The most distinctive feature of this binding site is a leucine in a loop: a greasy side chain with a lysine as its direct neighbor, on a surface that carries several more positive charges. A binder that settles here has to satisfy both characters at once, covering the oily patch while answering the charges around it. The target is phosphoribosylglycinamide formyltransferase from Peptoniphilus, an enzyme of purine synthesis, and the binder is a small helical protein of 89 residues. All the complexes described here are computer models, and how well each variant binds was judged from those models, not measured.

Target sequence: MKSNSKLAVFISGRGSNYLAVKNAIESGKIDAEISIVISNCMAEGLQFADKKLVSNNFDEILSVLKSEEIDYILLLGYLKILPKKIIEAYPNRIINIHPSLIPSFCGKGMHGKRVHQAVLDRGCKVTGVTTHFVNEEADAGPIILQESVKVEEDDTAQSLAERVLKVEHRLIVETVQKVLEETK
Starting binder sequence: DEEEFDFDDELALEDFAYDLWEFFDEILDKHPESHDELVKYLVMFSPETIAKMAKDPEKRAKLREFLEKLAKYLPDFPAKLEKYMKKLQ

Co-folded model of the target and the binder:
């Protein structure tokens, strides 16, 4: 008998944010279950999934999301743009995390170390992490949480990425907690 | 000479891997049902897989060989594909 929210996680890579959410659920910090992990490719993070789907067919993906009775979608390093039909089926129920302070350093092509290198190239002293709901435009939905990260003088894209990633792992858990509490 | 690529530059390698992955993703989006065998192989290439293959000289040669076969199937993208093959030389 179902008693908690069902999450679908979308990834395209290693899935460290997915693992952070999974561990938070297993430790009781999040009252939910991850019903399926979806990817557009054979992403490394799929190794941690109990149920998974590799697909680029959004009709198939939407059908599976409905059959799994998904309440919320988490985009955790998913590199494709969701089509309008999925966004319209899950209004205010799609959450994304991005390793910058939106509206800065976001949009097409801004993923992975590219984001952090762009921050460094511009000479920014502060960067951060943003979680937000997804609407029709990438990185443009209402912000849920933000947290700043200081840029150090000796940072490389790698060292900055690692510091930001620690904040990502914490902030995504806090975001899911906040969203699920507000819907009760 | 102007596109010489340093396979030991991890940032440059990562940029190449994401750029090539985006090209594969575009193919999958535009031709999801065509060339079933091709679709099966393209989904095996995450950005991380591409980067690992490109860094290893033996696997880099295999990746270049795959791209040459891809040109056979998708003549509509020769300039973009040629760019990636040059980087794998």
């Amino acid at each position: 008998m179902k008693s908690n929210s069902k999450l679908a996680v979308f990834i395209s890579g290693r899935g460290s944010n997915y693992l952070a959410v999974k561990n938070a659920i297993e430790s009781g910090k999040i009252d939910a279950e991850i019903s399926i992990v979806i990817s557009n490719c054979m992403a490394e993070g799929l190794q941690f999934a109990d149920k998974k789907l590799v697909s680029n067919n959004f009709d198939e993906i939407l059908s599976v999301l409905k059959s799994e009775e998904i309440d919320y979608i988490l985009l955790l390093g998913y590199l494709k743009i969701l089509p309008k039909k999925i966004i319209e089926a899950y209004p205010n129920r799609i959450i994304n995390i991005h390793p910058s302070l939106i509206p800065s350093f976001c949009g097409k092509g801004m993923h992975g170390k590219r984001v952090h290198q762009a921050v460094l190239d511009r000479g920014c002293k502060v960067t951060g992490v943003t979680t937000h709901f997804v609407n029709e435009e990438a990185d443009a939905g209402p912000i849920i949480l933000q947290e700043s990260v200081k840029v150090e003088e000796d940072d490389t894209a790698q060292s900055l990425a690692e510091r930001v990633l620690k904040v990502e792992h914490r902030l995504i858990v806090e975001t899911v907690q906040k969203v699920l509490e507000e819907t009760k | 000479d102007e596109e010489e690529f340093d396979f030991d530059d991890e940032l440059a390698l990562e940029d190449f891997a994401y750029d090539l992955w985006e090209f594969f993703d575009e193919i999958l989006d535009k031709h999801p049902e065509s060339h079933d065998e091709l679709v099966k192989y393209l989904v095996m290439f995450s950005p991380e897989t591409i980067a690992k293959m490109a860094k290893d000289p033996e696997k880099r040669a295999k990746l270049r060989e795959f791209l040459e076969k891809l040109a056979k199937y998708l003549p509509d993208f020769p300039a973009k594909l040629e760019k990636y093959m040059k980087k794998l030389q």

The leucine is the target's L79, and its neighbor is K80. Around them lie the target's R14, H111, K113 and R114, with E44 as a lone acid among the contacted residues. In the starting model, the binder's helix 1 did most of the work. L11 lay against K113 and Q117, Y18 covered L79 and H111, and W21 also sat on L79. The acids E14, D15, D25 and D29 faced the target's positive side chains. Helix 2 contributed a backbone-to-backbone hydrogen bond between V43 and the target's M42, while E48 and K52 on helix 3 paired with R14 and E44.

Trial 1 combined E10D + D15N, both on helix 1. In this variant, recognition of the target was predicted to be improved over the starting design. At position 10 little changed: E10 had no steady partner, and D10 only grazed K113. At position 15, a salt bridge with R114 gave way to a hydrogen bond with the same residue, while the binder's unchanged E14 gained a salt bridge with K113. The contacts do not show which mutation mattered, so neither can be credited alone. Both were carried forward in the new running best.

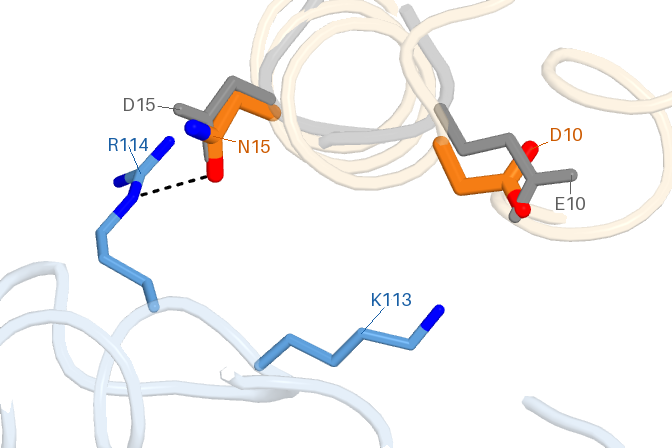
Close-up of E10D + D15N near the target's K113 and R114, with old side chains in gray, new ones in orange and target residues in blue. Throughout, dashed lines are the polar contacts of just the one model drawn; the text counts only contacts that most of the models share.

Trial 2 tested W21Y + E48W, one on helix 1 and one on helix 3. Following these mutations, the complex with the target was predicted to be less stable. W21 had rested on L79 and K80; Y21 kept L79 and made a hydrogen bond to N40, but gave up K80. E48 had lain against G13 and R14, whereas W48 sat against R14 and E44. One possible reason is that tryptophan removed a negative charge beside the positive R14, though the pair was not separated. The running best stayed as it was.

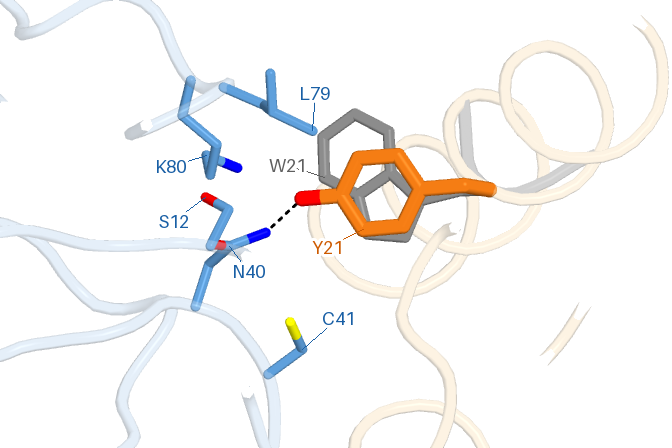
Close-up of W21Y beside the target's S12, N40, C41, L79 and K80.

Trial 3 made a modest change near the end of helix 1, L28V. The interaction made by this variant was predicted to keep the strength of the running best. L28 had only brushed the target's N56, and V28 rested on it more fully, while W21 elsewhere lost its contact with K80. Both side chains are nonpolar and similar in size, which probably explains why the swap mattered so little. The mutation was not carried forward.

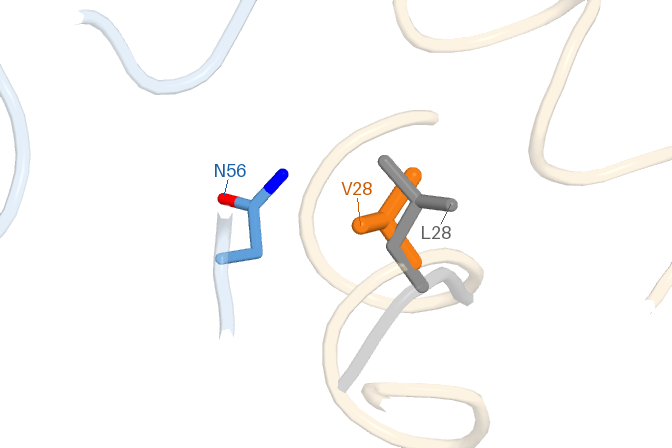
Close-up of L28V next to the target's N56.

Trial 4 placed K52M on helix 3. This variant was thought, from its model, to leave the binder less able to bind the target. K52 had formed a salt bridge with the target's E44, despite sitting close to the like-charged R14. M52 found no steady partner, and a new hydrogen bond from the binder's E22 to H111 did not make up for it in the prediction. The likely reason is that methionine has no charge to offer E44. The running best kept K52.

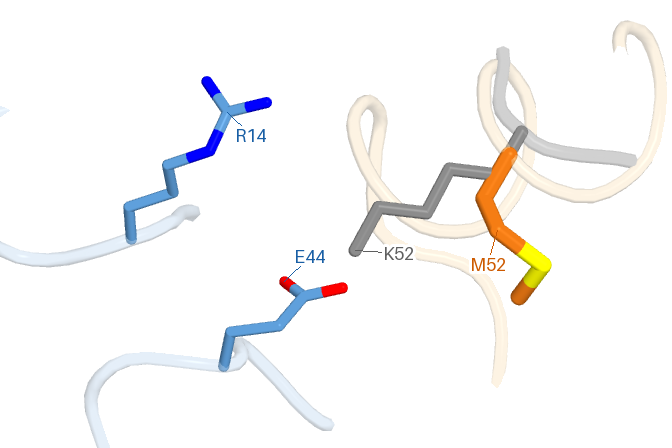
Close-up of K52M near the target's R14 and E44.

Trial 5 returned to helix 3 with E48R. The substitution was predicted to reduce affinity for the target greatly. E48 had lain against G13 and R14; with R48, the model no longer placed the binder reliably, so no new contacts can be read from it. Reversing the charge puts a positive side chain where the target already has R14, and repulsion is a plausible cause. E48 remained in the running best.

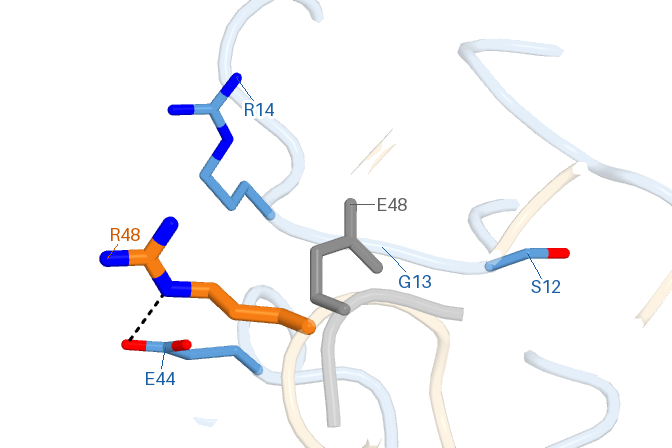
Close-up of E48R near the target's S12, G13, R14 and E44.

Trial 6 examined N15S on helix 1. In this variant, recognition of the target was predicted to be equal to that of the running best. N15 had made a hydrogen bond to R114. S15 also bonded to R114, through its side chain and its own backbone. Both residues are small, polar and uncharged, which may be all this spot requires. N15 was retained.

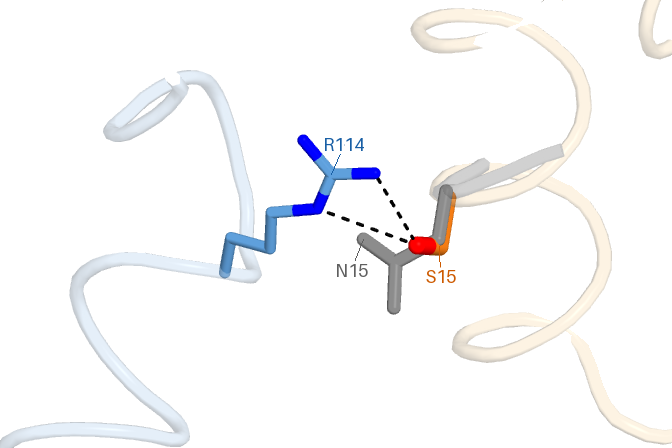
Close-up of N15S beside the target's R114.

Trial 7 cut a large side chain down to a small one, Y18S, in the middle of helix 1. Following this mutation, the complex with the target was predicted to be far less stable. Y18 had covered L79, H111 and G112, while S18 made only slight contact with H111 and R114. The disturbance spread: E14 lost its hydrogen bond to the backbone of K113, and P47 came away from L79. Serine is probably too small and polar to cover the leucine. Y18 stayed.

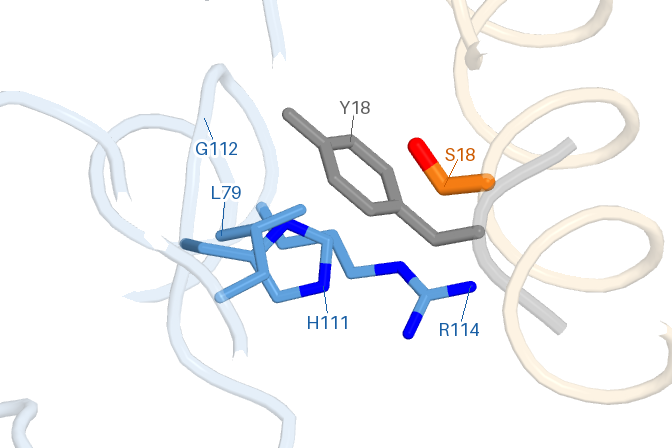
Close-up of Y18S near the target's L79, H111, G112 and R114.

Trial 8 replaced an acid on helix 1 with its neutral, longer relative glutamine, D25Q. The interaction made by this variant was predicted to lose strength against the running best. D25 had held K80 through a salt bridge; Q25 made hydrogen bonds to both N40 and K80. Meanwhile W21 moved from K80 to C41, E14 lost its bond to the backbone of K113, and P47 lost L79. The new hydrogen bonds may not have repaid those losses. D25 was kept.

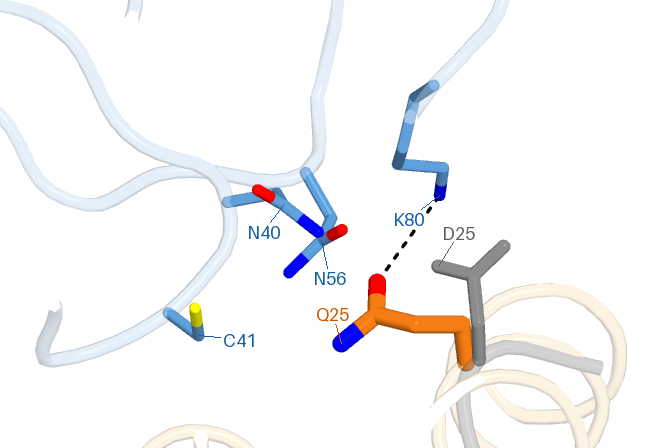
Close-up of D25Q beside the target's N40, C41, N56 and K80.

Trial 9 enlarged two neighboring positions with M44W + S46Y, at helix 2 and the loop after it. This variant was thought, from its model, to leave the binder far less able to bind the target. M44 had rested on the target's M42, and S46 had lightly touched S12, C41, M42 and A43. With both bulky rings in place, the model gave no dependable arrangement of the two proteins. Crowding is a reasonable suspicion, but the trial cannot say which ring was responsible. Neither was kept.

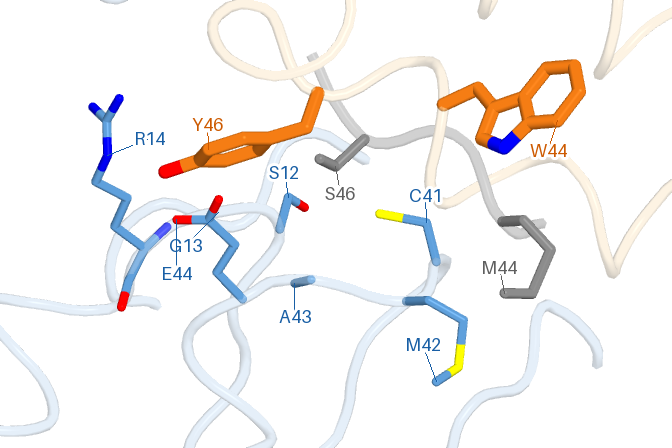
Close-up of M44W + S46Y, laid onto the earlier design's pose, with the target's S12, G13, R14, C41, M42, A43 and E44.

Trial 10 substituted W21N on helix 1. It was predicted to reduce affinity for the target greatly. W21 had spread over L79 and K80, whereas the variant with N21 could not be docked with any certainty. Asparagine is smaller, polar and has no ring, so it is probably a poor cover for L79. W21 remained.

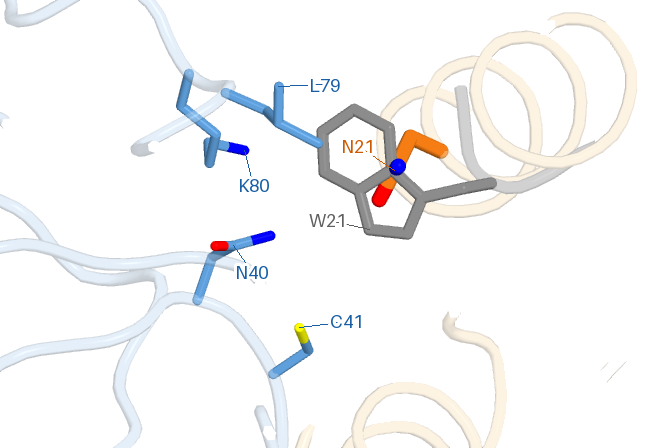
Close-up of W21N, laid onto the earlier design's pose, with the target's N40, C41, L79 and K80.

Trial 11 changed an acid to a greasy residue, D29I, further along helix 1. In this variant, recognition of the target was predicted to be far poorer than in the running best. D29 had formed a salt bridge with K80. The model with I29 was too uncertain to show what replaced it, but isoleucine cannot balance a lysine's charge, which likely contributed. D29 was retained.

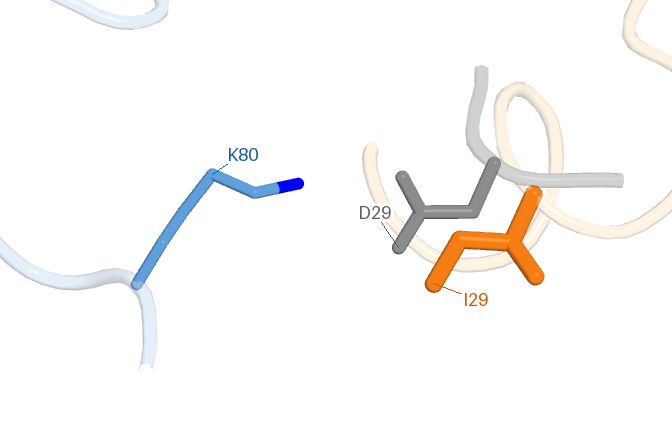
Close-up of D29I, laid onto the earlier design's pose, with the target's K80.

Trial 12 revisited two positions together with W21H + E48D. Following these mutations, the complex with the target was predicted to be more stable. W21 had sat on L79 and K80; H21 sat on L79 and C41. At position 48, contact with G13 and R14 became a salt bridge with R14, although D48 also lay near the like-charged E44. H35 and V39 gained contact with N56, while D29 lost its salt bridge with K80. Keeping an acid opposite R14 may have helped, but the gain cannot be divided between the two mutations. Both entered the new running best.

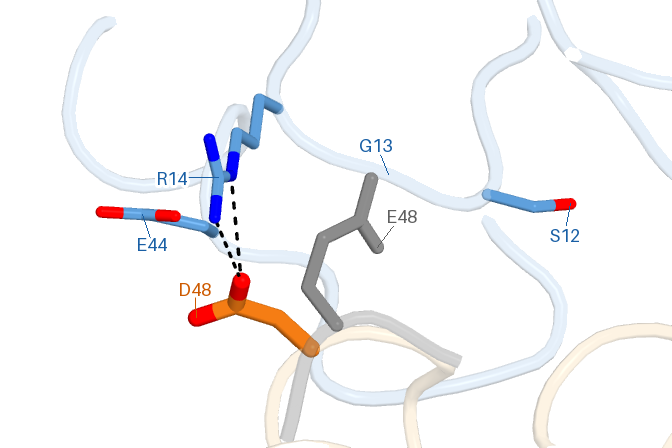
Close-up of E48D, from the variant that also carries W21H, near the target's S12, G13, R14 and E44.

Trial 13 tried Y18H, again at the center of helix 1. The interaction made by this variant was predicted to lose much of its strength against the running best. Oddly, H18 touched the same residues as Y18 had, L79 and H111, and K52 even gained a salt bridge with E44. Apart from H35 losing N56, the contacts do not explain so large a drop. Histidine's smaller, more polar ring may simply cover the leucine less well. Y18 stayed.

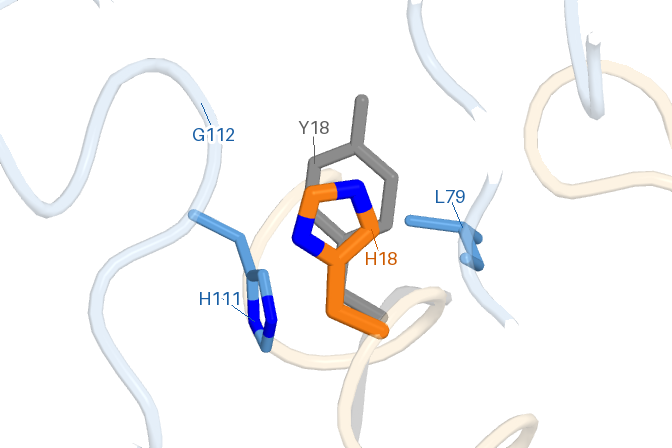
Close-up of Y18H beside the target's L79, H111 and G112.

Trial 14 tested P47T at the start of helix 3. This variant was thought, from its model, to leave the binder less able to bind the target. P47 had made light contact with S12, C41 and L79; T47 kept only S12 and L79. Threonine is more polar than proline, which may suit this partly greasy spot less well, though the change in contacts was small. P47 was kept.

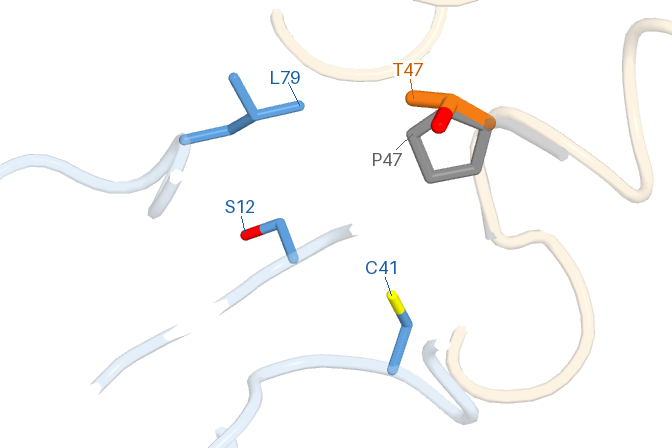
Close-up of P47T near the target's S12, C41 and L79.

Trial 15 brought back D25Q, now alongside H21 and D48. This time the substitution was predicted to enhance affinity for the target. D25 had made a salt bridge with K80, and Q25 again made hydrogen bonds to N40 and K80. What differed was the surroundings: H21 gained a hydrogen bond to N40, D29 recovered its salt bridge with K80, and M44 settled on M42. Contacts with L79 from H21, and with N56 from H35 and V39, were lost. The smaller ring at position 21 may leave more room for glutamine. Q25 joined the running best.

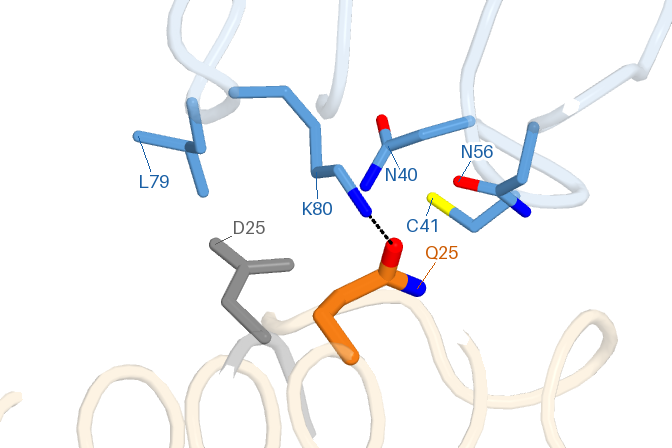
Close-up of D25Q, in the background carrying H21 and D48, with the target's N40, C41, N56, L79 and K80.

Trial 16 lengthened a side chain on helix 2, V43M. In this variant, recognition of the target was predicted to be equal to that of the running best. The backbone-to-backbone hydrogen bond with M42 was unchanged, and M43 added contact with V54 and S55. Since that bond does not involve the side chain, tolerance here is unsurprising. V43 was retained.

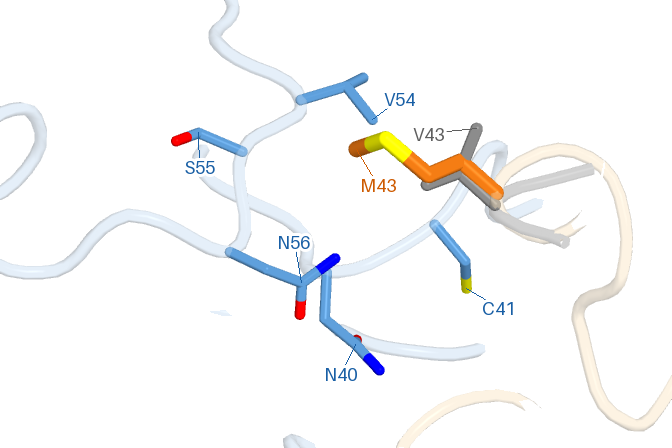
Close-up of V43M near the target's N40, C41, V54, S55 and N56.

Trial 17 introduced a positive charge near the start of helix 1, L11R. Following this mutation, the complex with the target was predicted to be less stable. L11 had rested on K113, Q117 and A157; R11 held only Q117, by contact and a hydrogen bond. Repulsion from the nearby K113 is a likely contributor. L11 stayed.

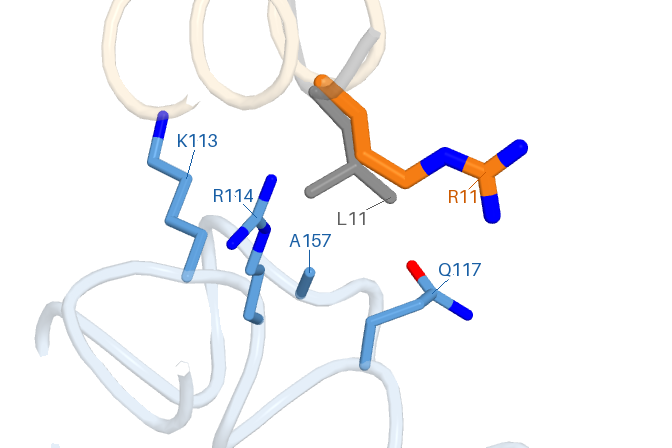
Close-up of L11R beside the target's K113, R114, Q117 and A157.

The overall best was therefore the variant from trial 15, carrying E10D, D15N, W21H, D25Q and E48D. It was predicted to bind far better than the starting design, and its modelled interface was a confident one.

Best binder sequence: DEEEFDFDDDLALENFAYDLHEFFQEILDKHPESHDELVKYLVMFSPDTIAKMAKDPEKRAKLREFLEKLAKYLPDFPAKLEKYMKKLQ

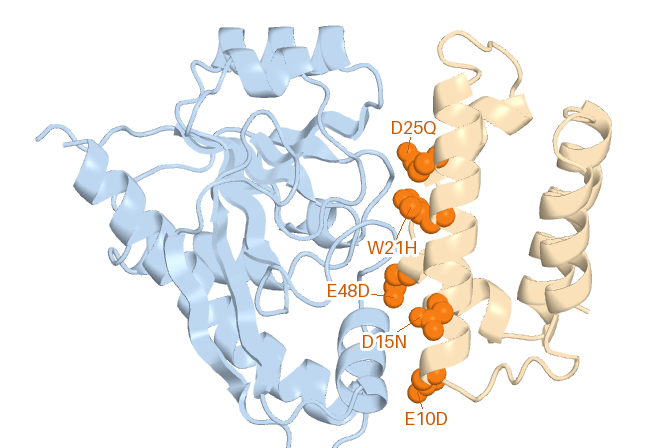
The whole final complex, with the target in pale blue, the binder in pale orange and the side chains that differ from the start as orange spheres.

For this target, the predictions favor a binder whose helix 1 carries most of the interface. Y18 is its clearest anchor: a large aromatic side chain over L79 and H111, which neither serine nor histidine replaced. L11 should stay greasy against K113, Q117 and A157. D29 should stay acidic for K80, and E14, never varied here, pairs with K113 in the final model. Position 15 accepts a small, neutral, polar residue facing R114, with asparagine and serine predicted to do equally well.

Position 21 appears to want a ring. Histidine came with a predicted gain and tyrosine with a loss, but each arrived with a second mutation, so only the failure of asparagine stands alone. Position 25 depends on its neighbors: glutamine was favored only once H21 and D48 were present. On helix 3, an acid at position 48 suits R14, with aspartate's advantage over glutamate still unproven, and a positive charge at position 52 was favored opposite E44. Positions 28 and 43 tolerate similar greasy side chains, and proline is preferred at 47.

The predictions advise against adding positive charge near R14 or K113, removing the acid that faces K80, shrinking the side chain over L79, and placing two bulky rings together at positions 44 and 46. They also suggest that a mutation rejected once may deserve another look after its neighbors change.